Reshaping an antibody against a DUF1330 protein

An arginine on a strand, just ahead of a glycine-rich loop, marks the site addressed here on a DUF1330 domain-containing protein from Alphaproteobacteria. The binder is an antibody Fv. All structures and outcomes below are computed predictions, and none comes from an experiment.

Target sequence: MAKGYWIGRVDVSDPEGYKEYVAANAAVFRKYGARFLVRGGAFESPEGQSRSRNVVLEFADYATALACYHSPEYQAAKALRDGRSEADMLIIEGYDGPQPG

Starting design: VH: EVQLVQSGAEVKKPGASVKVSCKASGYKFTSFYAHWVRQAPGQGLEWIGGIRLYNGKTFYRRKFQGRVTMTADTSTSTVYMELSSLRSEDTAVYYCARSNSQNREYFAYWGQGTLVTVSS VL: DVQVTQSPSSLSASVGDRVTITCRSSQSLEDEDERDALSWYLHKPGKAPQLLIYEASKRASGVPDRFSGSGSGTDFTLTISSLQPEDFATYYCQQTLSKELTFGQGTKVEIK

Predicted complex (target, then binder):
């Protein structure tokens, strides 16, 4: 079964306040079995634009990734980042097909 | 290879301005911040400010706010720092620097330094 | 604003000595992704500063393994396990958590 993912691209305008969201989201991610593959790592963007903080979360499947985002618990945590960040978030199904070569 | 080449030494009188340049090569100029750091004789390193080269947004240490201006010319891959209302205390070697990555501010790349001397 | 203070201000040592320099921050340097925003630099007169350590404990490319960084939160240490002739210099910590990127006052390592 293909995994599910969140890809988040974020500019944080209030880093201290944003920590409240990070603290709140930890329990939600644990409940839904989320695993950080990327968490604010150092990066270079050779092409196009980027936001300054980038995250990739992995879930057991696409349905679980969607359920986490739409859960009352996550939506409550998400409200804590209102006015403290700008984000482009997407939730996407993983690829289970053949790899090149 | 990443290179930062600065303009030559300057001698200025109190009250004047100085504009130091830093020409970058070996990377996508607009993807990074550029920073300026100085060291006065007998003193430690002091961060002056930085500029996000993509959009020209500047961040200045409060001590220099109002006296420093950082700009860039993307067509020549050159960053500038102008310091006005110079005092003898502004005598220092001025360095430009670039972070190792776009979102982390640890300065792995430095220019050779530019001595600015302010004397009456 | 975030201030960092180094100790000692200077020290005298011999080639082969183990040298330890500390850096203390006025507040935790841990960022929202649990990384410490602290770097160490070496600076010699007439040369540009050289990055030694980033994220408290990660050695920069090309830096000899006698240099190591440790600590977290508010207390950080740079260690030189066996001082070499080229290591006589001034060392600086720098915090990069806040908008004003502040350096410590420096620690001068002199030959005894």
């Amino acid at each position: 079964m293909a995994k599910g993912y969140w890809i988040g691209r974020v500019d944080v305008s209030d880093p201290e306040g944003y920590k409240e969201y990070v603290a709140a989201n930890a329990a939600v991610f644990r409940k839904y079995g989320a695993r950080f593959l990327v968490r604010g790592g150092a990066f270079e963007s050779p092409e196009g634009q980027s936001r300054s903080r980038n995250v990739v979360l992995e879930f057991a499947d696409y349905a679980t990734a969607l359920a986490c985002y739409h859960s009352p618990e996550y939506q409550a945590a998400k409200a804590l980042r209102d006015g403290r960040s700008e984000a482009d978030m997407l939730i996407i199904e993983g690829y289970d097909g053949p790899q090149p070569g | 290879e990443v290179q930062l080449v600065q303009s030559g030494a300057e001698v200025k009188k109190p009250g004047a301005s100085v504009k130091v340049s830093c020409k970058a090569s070996g990377y996508k100029f607009t993807s990074f911040y550029a920073h300026w750091v100085r060291q006065a004789p007998g003193q430690g390193l002091e961060w002056i400010g930085g500029i996000r080269l993509y959009n020209g947004k500047t961040f200045y240490r409060r001590k220099f706010q109002g006296r420093v201006t950082m700009t860039a010319d993307t067509s020549t891959s050159t960053v500038y720092m102008e310091l006005s209302s110079l005092r003898s205390e502004d005598t220092a070697v001025y360095y430009c620097a670039r972070s190792n990555s776009q979102n982390r501010e640890y300065f792995a790349y430095w220019g050779q330094g530019t001595l600015v001397t302010v004397s009456s | 604003d975030v201030q960092v203070t180094q100790s000692p201000s200077s020290l005298s040592a011999s080639v082969g000595d183990r040298v330890t320099i500390t850096c203390r921050s006025s507040q935790s340097l841990e960022d929202e992704d649990e990384r410490d925003a602290l770097s160490w630099y070496l600076h010699k007169p007439g040369k540009a500063p050289q990055l030694l350590i980033y994220e408290a404990s990660k050695r920069a490319s090309g830096v000899p393994d006698r240099f190591s960084g440790s600590g977290s939160g508010t207390d950080f240490t740079l260690t030189i396990s066996s001082l070499q002739p080229e290591d006589f210099a001034t060392y600086y910590c720098q915090q990069t958590l806040s908008k004003e990127l502040t350096f410590g006052q420096g620690t001068k390592v002199e030959i005894k």

The prefixes H: and L: mark the antibody's heavy and light chains, each numbered sequentially, and residues without a prefix belong to the target. At the start, CDR-H3 lies along the target loop from Gly40 to Ser45, while acidic residues in CDR-L1 meet that arginine, Arg39. Each mutant is made from, and compared with, the best design so far.

H:Tyr54 in CDR-H2 rests against Gln49 and hydrogen bonds to it. What does arginine in its place do?

Result: Predicted binding is about the same, and tyrosine stays. Arginine only grazes Gln49 and Ser50, while H:Gln102 gains a hydrogen bond to Ser50 that may offset the loss.

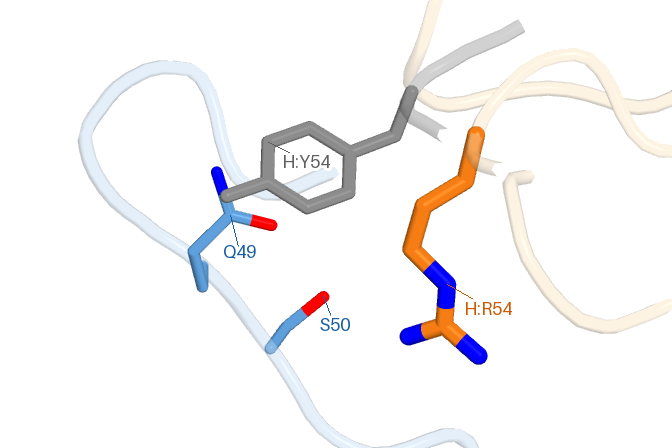
Arginine (orange) in place of H:Tyr54 (gray), with target residues Gln49 and Ser50 (blue). Only one of the repeated predictions is pictured each time, with dashes for its possible hydrogen bonds; the text goes by what most predictions agree on, which may be fewer bonds.

L:Arg35 hydrogen bonds to the backbone of Arg39 and Gly40. How does lysine fare in its place?

Result: The swap is expected to hurt and is dropped. The mutant has no reliably modelled position on the target. Since lysine keeps the charge, positive charge alone seems insufficient here.

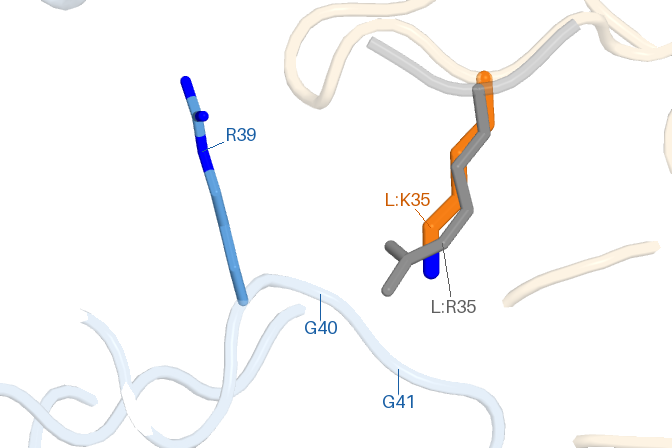
Lysine in place of L:Arg35, with Arg39, Gly40 and Gly41.

H:Arg104 in CDR-H3 hydrogen bonds to the Gly40 backbone and leans on Ala42. What follows from lysine in its place?

Result: This mutant is expected to be a stronger binder and becomes the best design so far. Lysine makes the same contacts, so they do not explain the gain.

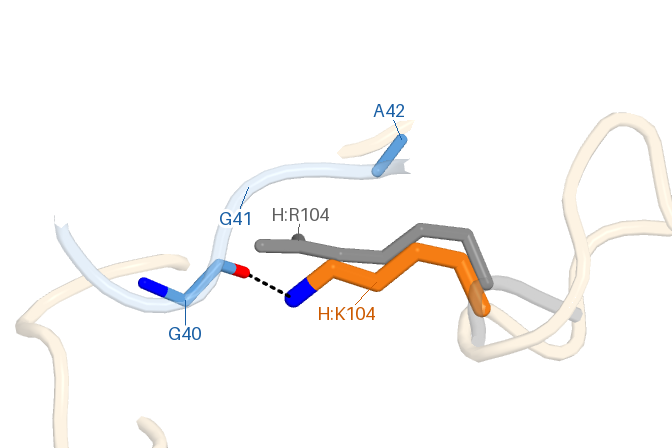
Lysine in place of H:Arg104, with Gly40, Gly41 and Ala42.

H:Tyr106 in CDR-H3 only brushes Ala42. What happens with methionine in its place?

Result: The swap is predicted to destabilize the complex and is not kept. Methionine also brushes Ala42, but the antibody shifts. H:Gln102 loses its backbone pairing and packing with Phe43, and H:Ser101 leaves Ala42, although H:Asn100 reaches Phe43 and H:Arg52 reaches Ser50. The tyrosine ring may brace CDR-H3.

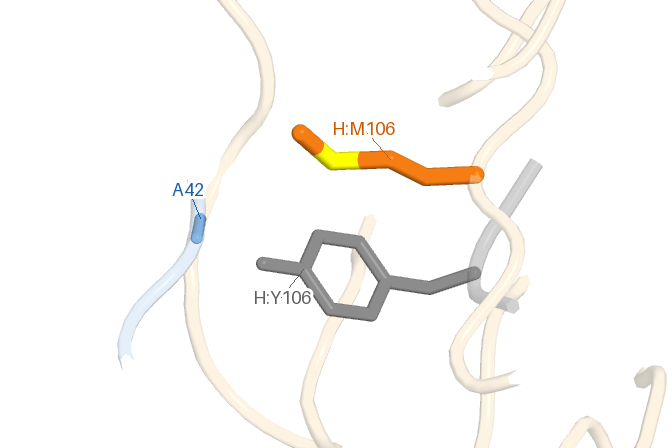
Methionine in place of H:Tyr106, with Ala42.

H:Tyr54 touches Gln49, H:Asn103 hydrogen bonds to the backbone of Gly41, Phe43 and Ser52, and L:Asp33 forms salt bridges with Arg39 and Arg53. What about histidine in place of H:Tyr54, aspartate in place of H:Asn103 and serine in place of L:Asp33?

Result: The combination is computed to be highly unfavorable and is discarded. No dependable arrangement of the complex emerges. Aspartate lacks the amide that donates hydrogen bonds to backbone carbonyls, and serine cannot form salt bridges. Either could matter, but no swap is isolated.

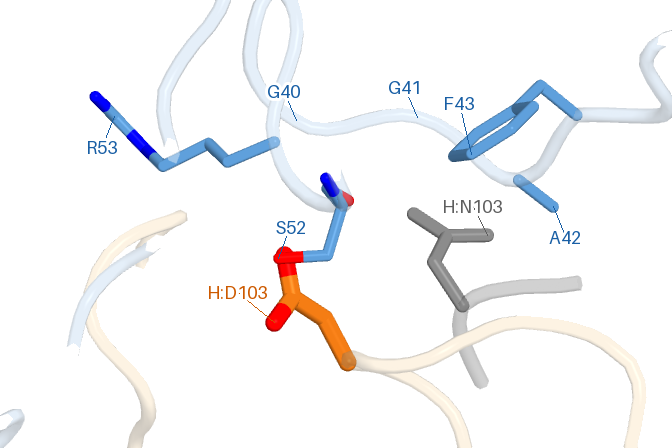
Aspartate in place of H:Asn103, laid onto the earlier design's pose, with Gly41, Phe43 and Ser52.

H:Lys28 in CDR-H1 hydrogen bonds to the Gly48 backbone. H:Gln102 pairs backbone to backbone with Phe43, lies along Phe43 to Ser45 and bonds to the Ser45 backbone. What do arginine in place of H:Lys28 and glutamate in place of H:Gln102 do?

Result: Together they are predicted to stabilize the complex, and both carry forward. H:Arg28 keeps the Gly48 bond, adds one to the Ser45 backbone and rests on Glu47. H:Glu102 retains glutamine's contacts and adds a bond to the Ser45 side chain. Fuller hydrogen bonding around Ser45 is a plausible cause, though neither swap can claim it alone.

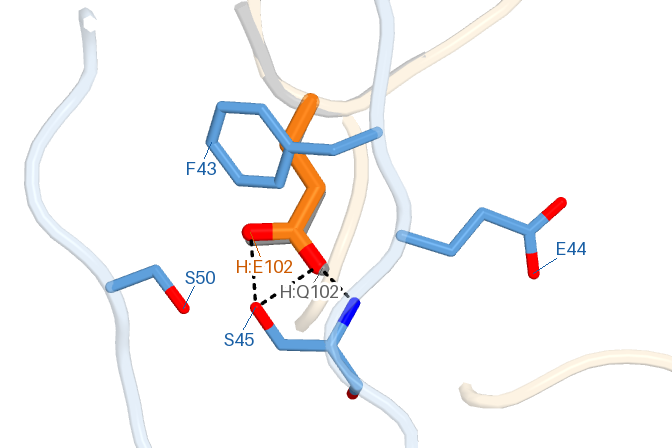
Glutamate in place of H:Gln102, with Phe43, Glu44, Ser45 and Ser50.

H:Ser101 sits against Ala42 and Phe43. How does alanine do in its place?

Result: Computed binding is essentially unchanged, and serine stays. Alanine touches Ala42 but not Phe43, suggesting that the hydroxyl contributes little.

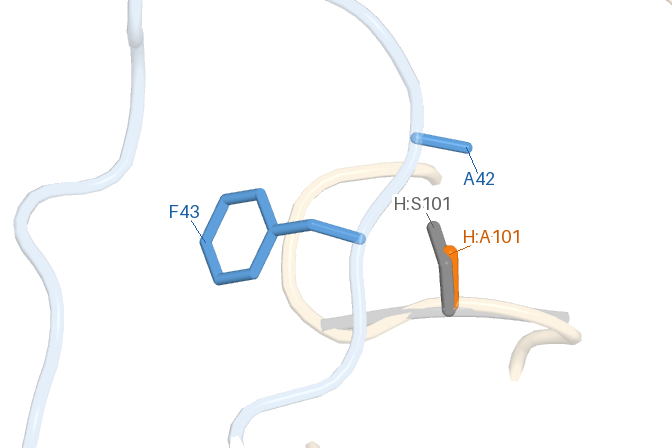
Alanine in place of H:Ser101, with Ala42 and Phe43.

H:Tyr54 touches Gln49, H:Ser101 touches Ala42 and Phe43, and H:Glu102 spans Phe43 to Ser45. What comes of arginine in place of H:Tyr54, with alanine in place of both H:Ser101 and H:Glu102?

Result: A weaker binder is expected, and the mutant is set aside. H:Arg54 bonds to the Ser50 backbone and H:Ala101 touches Ala42. H:Ala102 holds Phe43 but loses Glu44 and Ser45. The other swaps were each neutral alone, so losing glutamate is the likeliest cause.

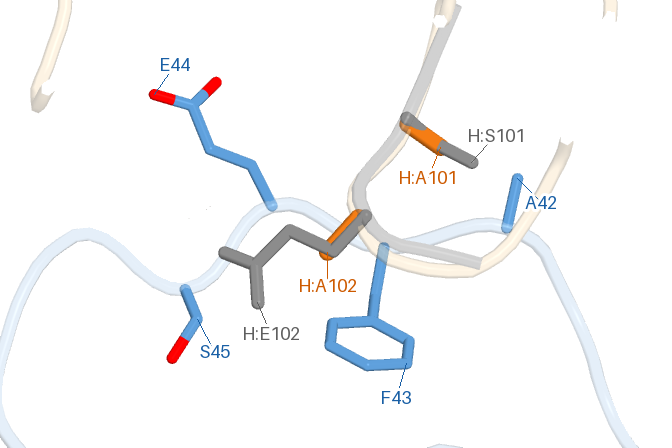
Alanine in place of H:Glu102 and H:Ser101, with Ala42, Phe43, Glu44 and Ser45.

H:Glu102 holds Phe43 through its backbone and Ser45 through its side chain. What does glycine in its place do?

Result: The swap is computed to be unfavorable, so glutamate remains. Glycine keeps only the backbone pairing, and neighbouring H:Asn103 loses its bonds to Gly41, Phe43 and Ser52. A salt bridge appears between H:Arg52 and Asp11. Glycine's flexibility probably loosens CDR-H3, adding to the cost of the missing side chain.

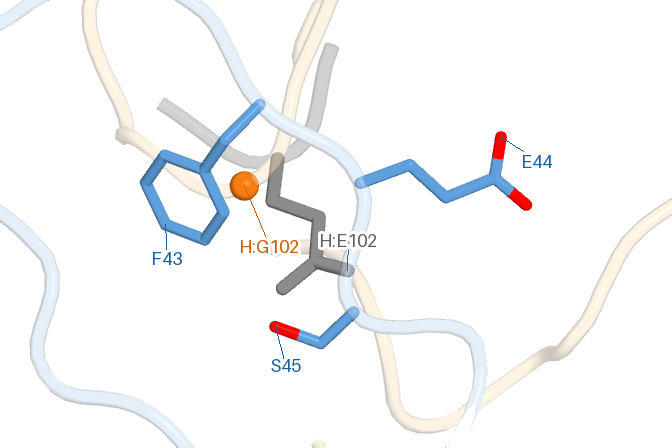
Glycine in place of H:Glu102, with Phe43, Glu44 and Ser45.

H:Phe32 in CDR-H1 lies against Glu44, while H:Lys104 bonds to the Gly40 backbone and touches Gly41 and Ala42. What happens with histidine in place of each?

Result: The pair is expected to hurt and is dropped. The histidines reproduce the old contacts, leaving the loss unexplained.

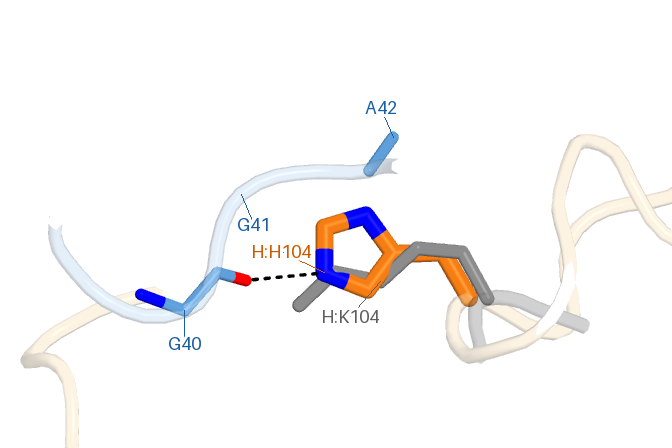
Histidine in place of H:Lys104, with Gly40, Gly41 and Ala42.

H:Arg28 bonds to the backbone of Ser45 and Gly48, H:Ser31 skims Ser45, and H:Asn103 bonds to the backbone of Gly41, Phe43 and Ser52. How about asparagine in place of both H:Arg28 and H:Ser31, with serine in place of H:Asn103?

Result: These swaps are predicted to destabilize the complex, and none is kept. H:Asn28 holds only Ser45, although H:Asn31 now bonds to the backbone of Ser45 and Gly48. H:Ser103 keeps the Ser52 bond but loses those to Gly41 and Phe43. Serine may be too short to bridge them, but its share of the loss is uncertain.

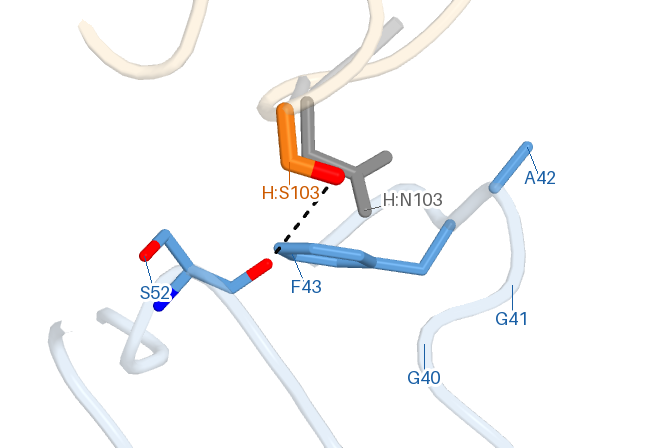
Serine in place of H:Asn103, with Gly41, Phe43 and Ser52.

H:Glu102 spans Phe43 to Ser45, L:Glu32 touches Tyr18 on a target helix, and L:Arg35 bonds to the backbone of Arg39 and Gly40. What follows from phenylalanine in place of H:Glu102, aspartate in place of L:Glu32 and histidine in place of L:Arg35?

Result: This mutant is expected to be a much weaker binder and is discarded. H:Phe102 holds only Phe43, L:Asp32 trades Tyr18 for Lys19, and L:His35 bonds only to Arg39. The backbone of L:Glu30 also loses its bond to Lys19. Losses on both chains probably add up.

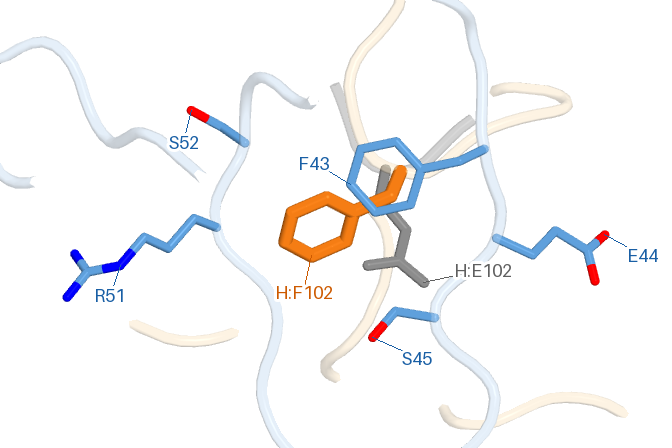
Phenylalanine in place of H:Glu102, with Phe43, Glu44 and Ser45.

H:Asn100 has no lasting contact with the target, whereas H:Glu102 bonds to Phe43 and Ser45. What do tryptophan in place of H:Asn100 and tyrosine in place of H:Glu102 do?

Result: The pair is computed to be unfavorable and is not kept. Tryptophan merely grazes Ala42. Tyrosine keeps the Phe43 pairing, touches Ser45 and bonds to the Ser50 backbone, but the Ser45 hydrogen bonds vanish, as does the bond from H:Asn103 to Phe43. Added bulk seems a poor substitute for these polar contacts.

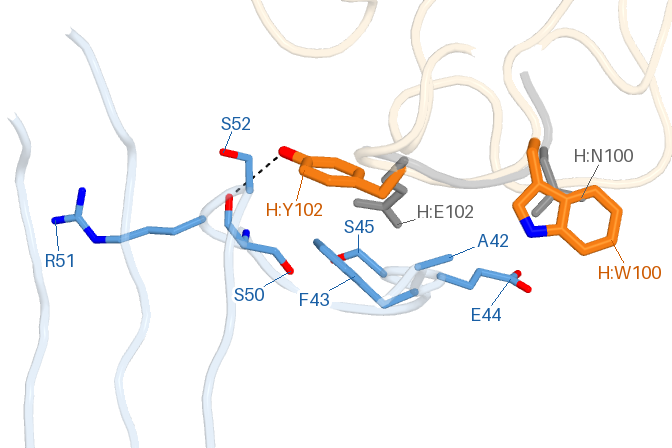
Tyrosine in place of H:Glu102 and tryptophan in place of H:Asn100, with Ala42, Phe43, Ser45 and Ser50.

H:Arg98, at the base of CDR-H3, makes only glancing contact with Glu44. How does histidine fare in its place?

Result: The swap is expected to hurt, and arginine stays. Histidine makes no persistent target contact, and H:Arg28 loses its hold on Glu47 and Gly48. H:Arg98 may therefore help position CDR-H1.

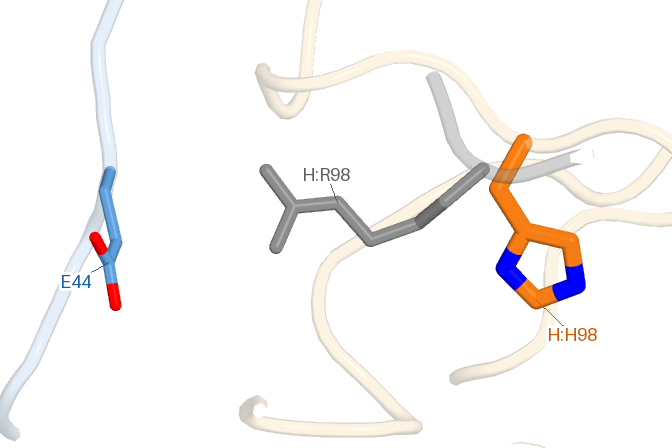
Histidine in place of H:Arg98, with Glu44.

H:Ser101 touches Ala42 and Phe43, L:Glu32 touches Tyr18, and L:Arg35 bonds to the backbone of Arg39 and Gly40. What comes of alanine in place of H:Ser101, with tyrosine in place of both L:Glu32 and L:Arg35?

Result: The combination is expected to help and becomes the best design so far. L:Tyr32 nestles among Val12, Pro15, Tyr18, Lys19 and Arg53, and its backbone bonds to Arg39. L:Tyr35 keeps only the Arg39 backbone bond, and H:Ala101 touches Ala42. Alanine alone was neutral, so the gain probably comes from the light chain. The ring of L:Tyr32 plausibly covers nonpolar surface that glutamate could not, but the tyrosines are not tested separately.

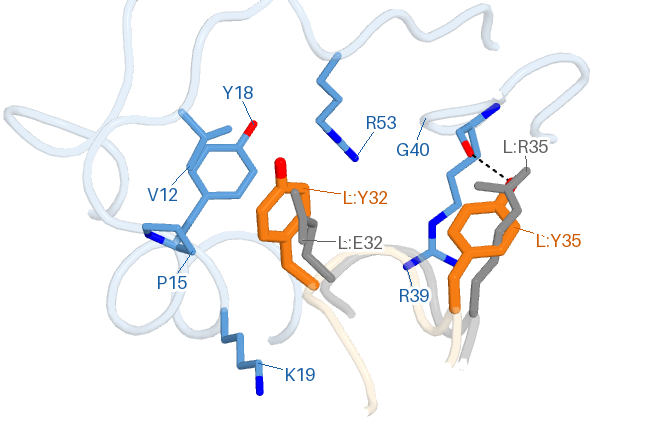
Tyrosine in place of L:Glu32 and L:Arg35, with Val12, Pro15, Tyr18, Lys19, Arg39 and Arg53.

H:Glu102 and H:Asn103 hydrogen bond along the target loop, and L:Glu34 forms a salt bridge with Arg39. What happens with histidine in place of H:Glu102, lysine in place of H:Asn103 and tyrosine in place of L:Glu34?

Result: The swaps are predicted to destabilize the complex severely and are dropped. The antibody shifts, leaving H:His102 on Ala42, H:Lys103 scarcely reaching Gly40 and L:Tyr34 against Arg39 without a salt bridge. H:Arg28, H:Phe32 and H:Ala101 lose contacts too, despite new ones elsewhere with Asp11 and Val22. Disrupting the loop's hydrogen bonds and a charge pair together is the likely cause.

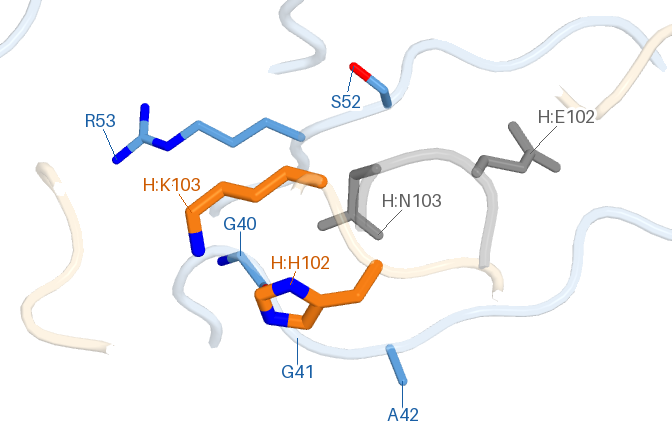
Histidine in place of H:Glu102 and lysine in place of H:Asn103, with the old binder laid onto the new pose beside Gly40, Ala42 and Ser52.

The best design overall carries H:Arg28, H:Ala101, H:Glu102, H:Lys104, L:Tyr32 and L:Tyr35. It is expected to be a far stronger binder than the start, and its interface is modelled with confidence.

Final design: VH: EVQLVQSGAEVKKPGASVKVSCKASGYRFTSFYAHWVRQAPGQGLEWIGGIRLYNGKTFYRRKFQGRVTMTADTSTSTVYMELSSLRSEDTAVYYCARSNAENKEYFAYWGQGTLVTVSS VL: DVQVTQSPSSLSASVGDRVTITCRSSQSLEDYDEYDALSWYLHKPGKAPQLLIYEASKRASGVPDRFSGSGSGTDFTLTISSLQPEDFATYYCQQTLSKELTFGQGTKVEIK

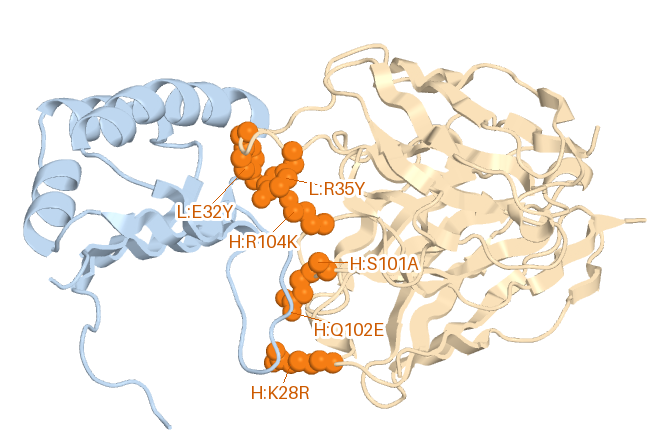
The final complex, with the target pale blue, the binder pale orange and side chains that differ from the start as orange spheres.

Along the target loop, the predictions favor polar side chains that hydrogen bond to exposed backbone: H:Glu102 at Ser45, H:Asn103 across Gly41, Phe43 and Ser52, H:Lys104 at Gly40, and H:Arg28 at Ser45 and Gly48. Serine and alanine serve about equally at H:101. In CDR-L1 they favor keeping acidic L:Asp33 and L:Glu34 by Arg39, flanked by L:Tyr32 against the helix and L:Tyr35 at the Arg39 backbone.

They disfavor glycine at H:102, lysine at L:35, histidine at H:98 and methionine at H:106, even though the last two positions hardly meet the target. Judging from combined swaps only, they also disfavor alanine or a ring at H:102, and giving up the amide at H:103.